Interviewer: The target is the multimeric flavodoxin WrbA from Enterococcaceae: MKTLVLNGSPHRKGDTAALLSELCKNLDGSIDVFSAYHDQIQPCDDCRQCWKKATCRLDDKMQELYQKINEYDNVIIASPLYFSELSDSLISMCSRFQYFWISRFFKEKELVNKLKNGVLIIVGAGDGTTVNAEKTAEIIFRHLKTTCIGQIFSLNTSKLAAKNDLVALKKAEDLAVRLNQLYLEESLGE

The starting design is a 65-residue minibinder: GEKEMLEFISLFREKAKKEPEKVKKEDLEDALAYGLNQFGLRGNKELYDKKAKALNEIYEEVKNS

Folding the sequences together gives this model.
Amino acid sequence: MKTLVLNGSPHRKGDTAALLSELCKNLDGSIDVFSAYHDQIQPCDDCRQCWKKATCRLDDKMQELYQKINEYDNVIIASPLYFSELSDSLISMCSRFQYFWISRFFKEKELVNKLKNGVLIIVGAGDGTTVNAEKTAEIIFRHLKTTCIGQIFSLNTSKLAAKNDLVALKKAEDLAVRLNQLYLEESLGE
Amino acid sequence: GEKEMLEFISLFREKAKKEPEKVKKEDLEDALAYGLNQFGLRGNKELYDKKAKALNEIYEEVKNS
């Protein structure tokens, strides 16, 4: 089983990392992490090359993701809440998935052809709401042919750190088990 | 900006009219999401609403034809 992680946290250690670590330690197989803050992935700049060719001109680590996208069985989106939204750097990195939609819709070239299962992780200090972040994540998942099967929220981290949020940690464990089970079912029951 | 947004709407309309059977609800949603940052739409409700109105009208025309 292969899992893609889209990490929207600027912190290598912290509340997002705590929930992501709990989920990932219970996942079978390999995990590839793309970090919005640390992998220097440029946002889409609307150059429109992909409207003429099925290629993106931006030569950064996103090109590795483009080549591997059909190898993944799962997609994890993990982010802190900034202004009741996914982090700005995560949205900027994920704007590069517009390439997939443009290639399919305008060029009739389906670059994403594998159905995937997804999980959304959101952490928040205790202010704001998740509704807009959930909607944005659904757009991102749809561009990757991913169905979100569950969410892990730790929304009071100013008073209860995510590493101590037993409800969120249990949900992270349970969703990892669920992803492993879905992979086995899809492999055996096809 | 608005110029890039209007060009996008025109290209979406052209594709949708040429091949209406290939336009799904998910394509409308993806078209609505396209260029939110690049067109400056997140900070401009009027421009976003103008784009949204135009794209929804195109979808309804194709769905009902």

How does it sit?

Designer: Every structure and outcome here is a computed prediction, with no binding measurements behind it. The binder's first helix lays F8, L11 and F12 against the target's aromatic W51, W101, F105 and F106. Its second helix pairs acidic residues with target R104 and R142, and the following loop tucks Y34 among target W51, Q98, W101 and I102. The best design so far serves as each round's template.

Interviewer: Does E4D do anything to binding at all?

Designer: Not really, it's predicted to be neutral. In the first helix, a backbone hydrogen bond with target R48 fades to a glancing contact, so that bond seems dispensable. The template stays.

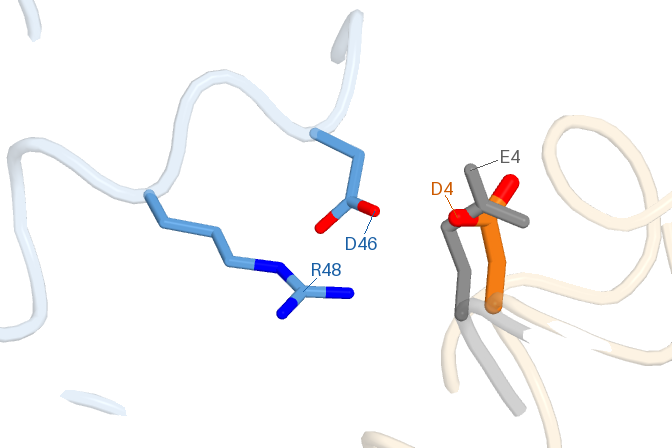
E4D beside target D46 and R48, with the old side chain gray, the new orange and target residues blue. Each close-up shows one of several predicted models, with close polar atoms joined by dashes; only those that persist from model to model count as bonds in the text.

Interviewer: Rate V23D as a modification.

Designer: Harmful, by the prediction. This loop valine rests on target F105, and the variant has no reliable placement. A charge probably suits that ring poorly.

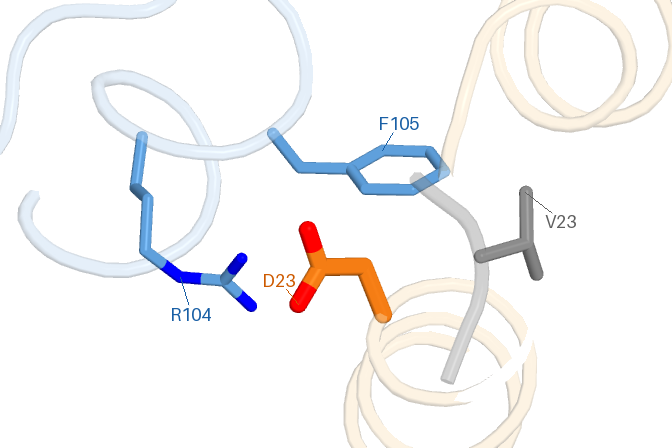
V23D overlaid on the template's pose, near target R104 and F105.

Interviewer: Consider E19Y/F39V. Does it raise, lower or preserve binding?

Designer: Preserves it, as modelled. Binder Y19 replaces a like-charge encounter with packing against target E108, while V39 gives up faint loop contacts. Binder K15 and V23 each lose a contact with target F105, so gains and losses may cancel. Neither edit is kept.

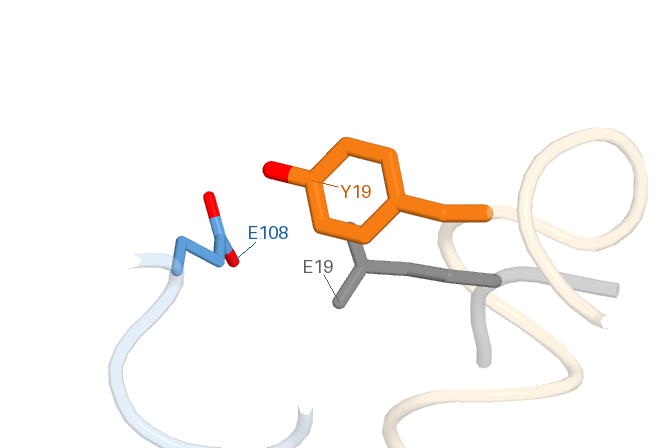
E19Y beside target E108.

Interviewer: Does D30P/Y34F make this a weaker binder?

Designer: Yes, predicted weaker. Proline removes the second helix's salt bridge from D30 to target R142, and phenylalanine lacks the hydroxyl for hydrogen bonding to target D46 and W51. With the new pose uncertain, either could be responsible.

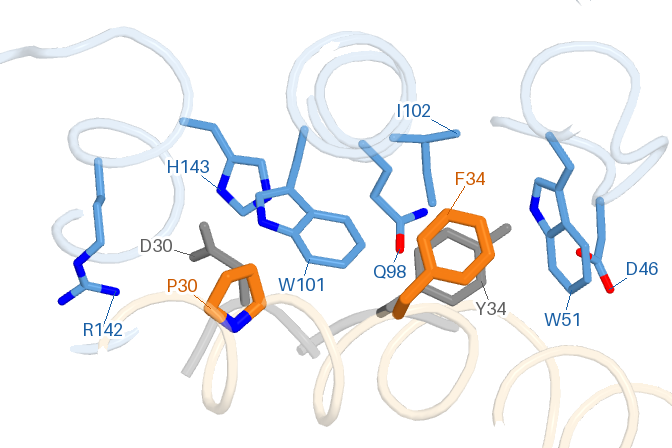
D30P/Y34F among target D46, W51, Q98, W101, I102, R142 and H143.

Interviewer: How does F8V/K15E alter the interaction?

Designer: The computed interaction is diminished, with no dependable pose. In the first helix, F8 covers target W51 and W101, while K15 pairs with target E108. Lost packing and new charge repulsion are both plausible causes.

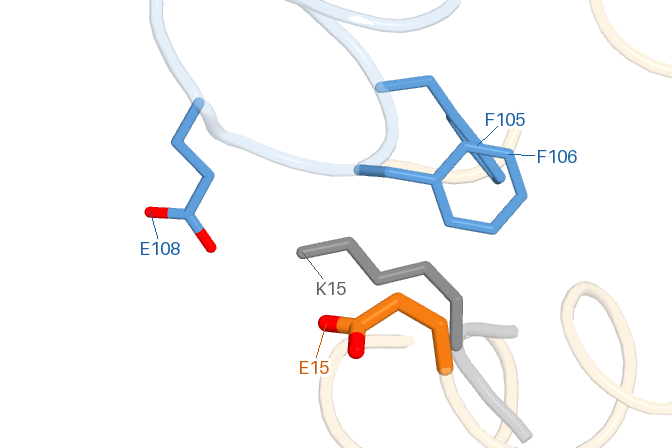
K15E overlaid on the template's pose, near target F105, F106 and E108.

Interviewer: If F12Y/D27H were made, would binding suffer?

Designer: Yes, it's expected to suffer. Binder F12 leans on target F105, and D27 bonds to target W101 and R104. The new contacts are unresolved, but an added hydroxyl or a missing negative charge could upset this patch.

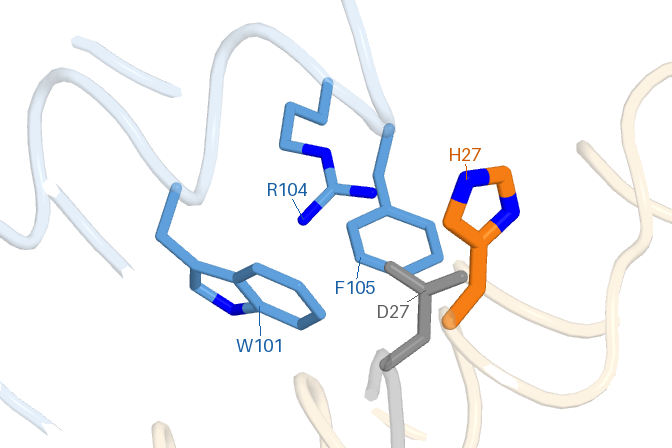
D27H beside target W101, R104 and F105.

Interviewer: Does F39S do anything to binding?

Designer: Not really, the prediction is neutral. This loop phenylalanine only grazes target D46 and R48, and serine makes no lasting contact, so there seems little to lose. The template is still the starting design.

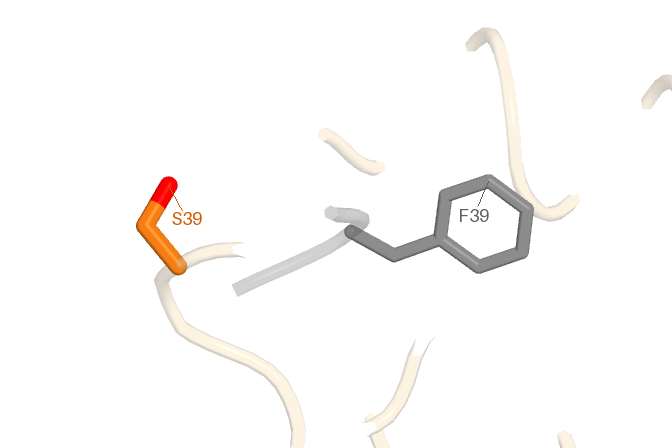
F39S, with the old binder overlaid on the new pose and no target residue near enough to draw.

Interviewer: How would you rate F12I/R42W?

Designer: Most likely harmful to predicted binding. The binder loses a ring against target F105, and a loop arginine skimming target E85 and I91 becomes bulky and neutral. Without a trustworthy pose, the cause stays open.

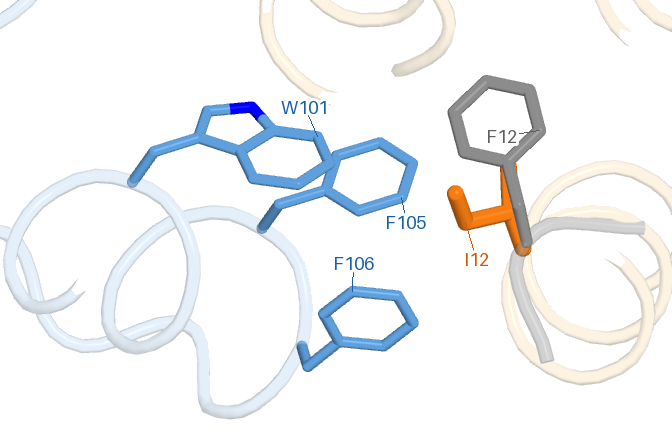
F12I overlaid on the template's pose, near target W101, F105 and F106.

Interviewer: Does L11E raise, lower or preserve binding?

Designer: Raises it, in the prediction, so E11 joins the template. Like leucine, this first-helix glutamate lies against target W51 and F106, presumably using its methylene groups. Binder R42 gains packing with target I91, while K15 loses its hydrogen bond to target F105's backbone. These contacts don't clearly explain the gain.

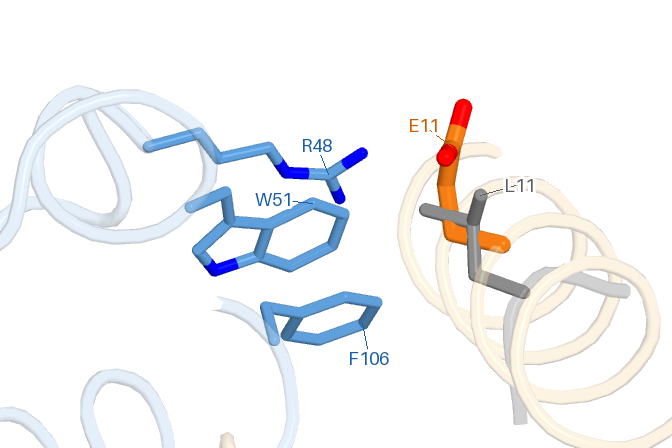
L11E beside target R48, W51 and F106.

Interviewer: Does E29A/A31W weaken the binder?

Designer: Yes, it's predicted to be far weaker, with no settled pose. In the second helix, E29 pairs with target R142 and A31 fits against target W101. Alanine cannot keep that salt bridge, and tryptophan may be too large for the space.

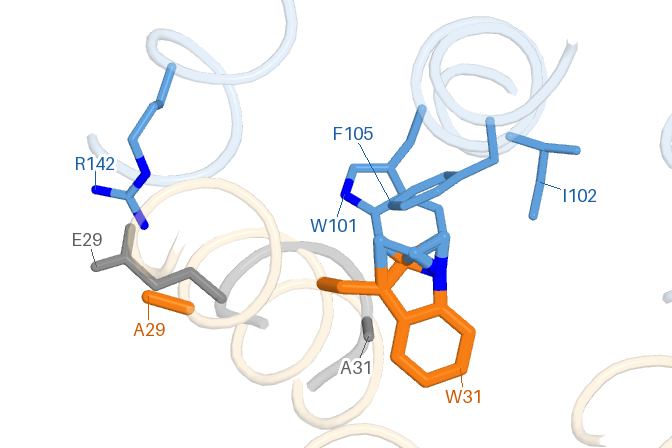
E29A/A31W among target W101, I102, F105 and R142.

Interviewer: State how A31R/Y34Q alters the interaction.

Designer: The modelled interaction is greatly diminished, and its geometry unclear. Another large residue replaces the alanine facing target W101, while the binder's loop loses its well-packed ring. Crowding, lost packing or both could explain it.

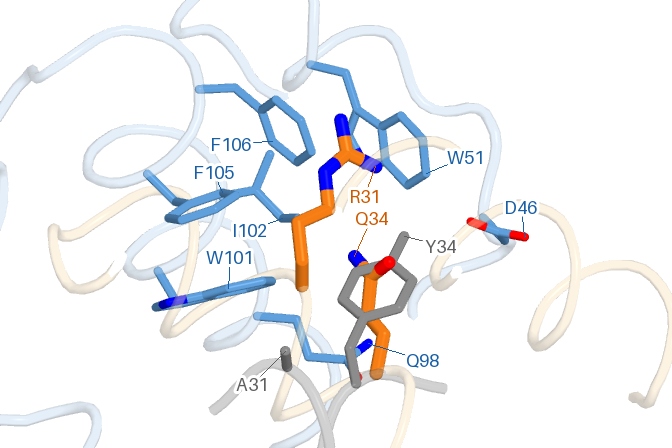
A31R/Y34Q overlaid on the template's pose, near target D46, W51, Q98, W101 and I102.

Interviewer: Would binding suffer with D30E/Q38K?

Designer: Yes, severely, according to the prediction. In the template, D30 bridges target R104 and R142, and Q38 hydrogen bonds to target C44's backbone. The variant can't be placed reliably, but a longer acid may fit badly, and lysine may be a poor substitute for the loop's amide.

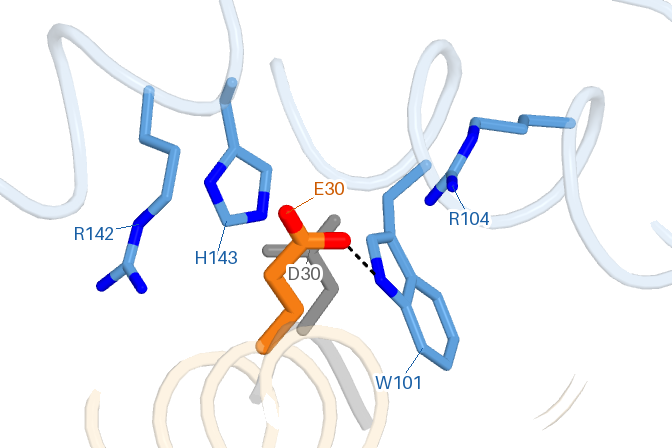
D30E among target W101, R104, R142 and H143.

Interviewer: Does E4A/D30P do anything to binding?

Designer: Yes, it greatly strengthens predicted binding, and both edits enter the template. Binder A4 loses the hydrogen bond with target R48, and P30 gives up the salt bridges but stays against target W101. Binder E7 gains packing with target R48, and K15 regains its bond to target F105, though Y34 and R42 lose some packing.

A subtle reseating may help, but neither edit can take sole credit. Since proline is tolerated here, Y34F becomes the likelier culprit in the earlier pair, although the templates differ.

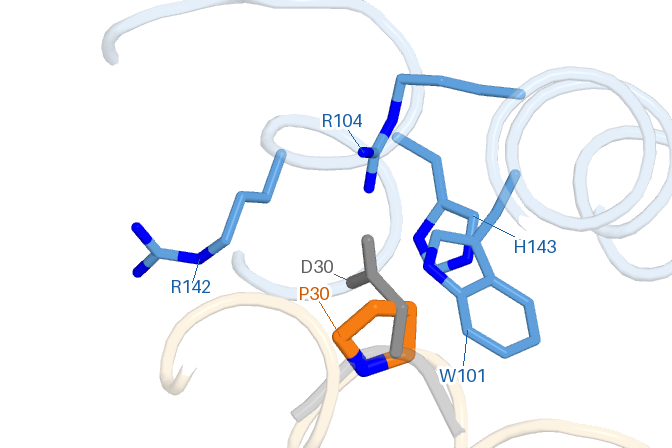
D30P among target W101, R104, R142 and H143.

Interviewer: Rate N37M/Q38E.

Designer: Very harmful, as computed, leaving no convincing pose. In the binder's loop, N37 just brushes target I91, while Q38 hydrogen bonds to target S95 and the backbone of C44. Glutamate cannot donate hydrogen bonds and would bring negative charge near target D46, which may explain the drop.

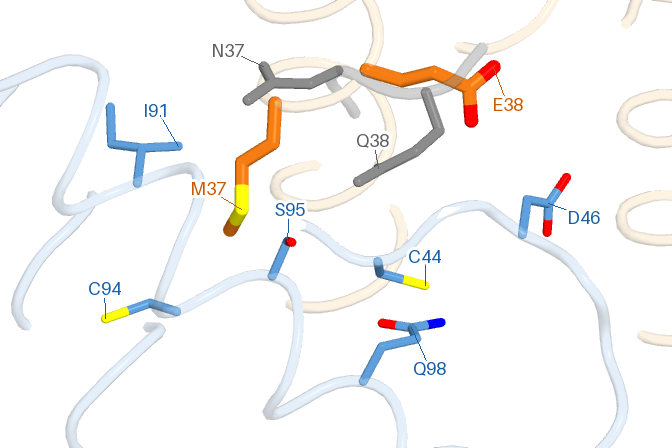
N37M/Q38E among target C44, D46, I91 and S95.

Interviewer: Consider A33F/N37M. Is binding raised, lowered or preserved?

Designer: Raised, as modelled, and both edits are kept. Two marginal contacts become packing: the second helix's F33 meets target I139 and H143, and M37 meets target I91 and S92. Binder R42 also switches its salt bridge from target E85 to D88. Covering more nonpolar surface probably helps, and the result points to Q38E as the previous round's liability.

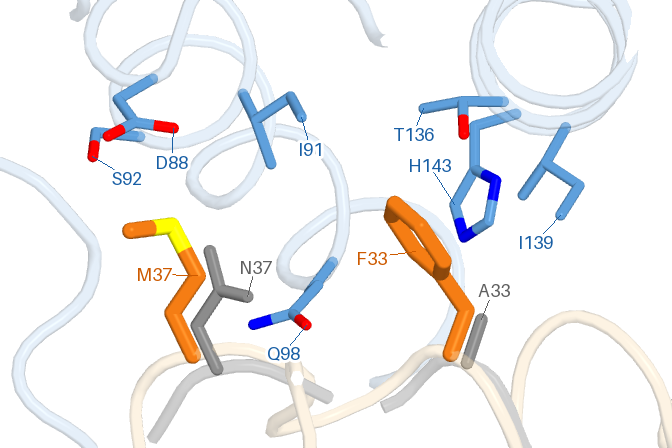
A33F/N37M among target D88, I91, S92, I139 and H143.

Interviewer: Does E19Q/Y34P make a weaker binder?

Designer: Yes, far weaker in the prediction, with an uncertain pose. Glutamine removes a like charge near target E108, as tyrosine did in a neutral round. Suspicion therefore falls on proline, which cannot reproduce binder Y34's hydrogen bonds to target D46 and W51 or its ring packing.

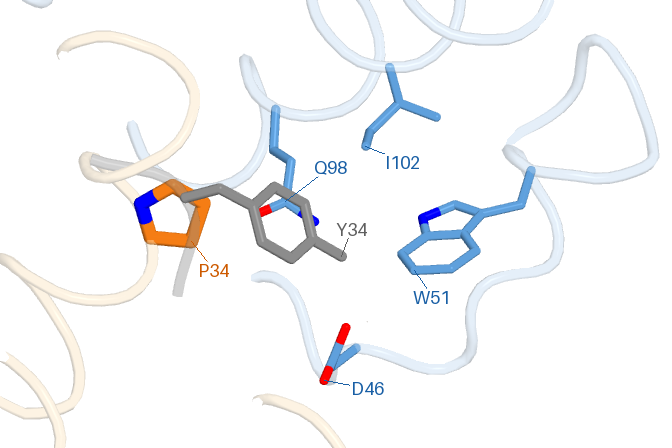
Y34P among target D46, W51, Q98 and I102.

Interviewer: Which design is best overall?

Designer: The one carrying E4A/L11E/D30P/A33F/N37M, with a confidently modelled interface and far better predicted binding than the start: GEKAMLEFISEFREKAKKEPEKVKKEDLEPALFYGLMQFGLRGNKELYDKKAKALNEIYEEVKNS

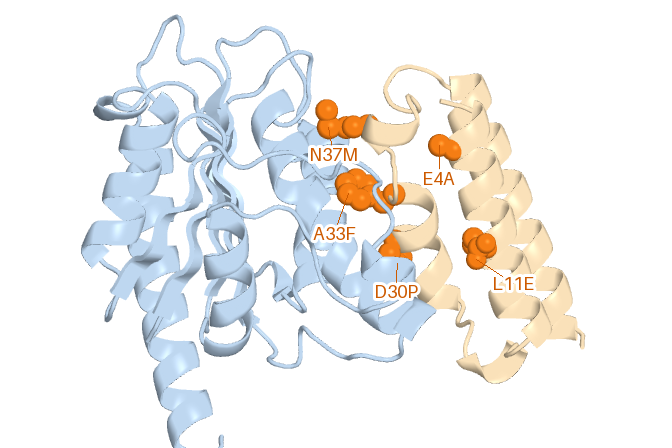
The final complex, with the target pale blue, the binder pale orange and changed side chains as orange spheres.

Interviewer: What does this target want from a binder?

Designer: The predictions favor covering its aromatic patch with binder F8, F12 and V23, compact P30 and A31, and Y34, which offers both a ring and a hydroxyl. Glutamate is preferred to leucine at binder position 11, and nonpolar F33 and M37 together extend the packing. Around this core, binder K15, D27 and E29 meet opposite charges, and Q38 supplies a neutral amide. Binder positions 4 and 39 look tolerant.

The predictions disfavor an acid at binder position 23 and, on evidence from paired edits only, bulk at 31, charge at 38 and replacing Y34.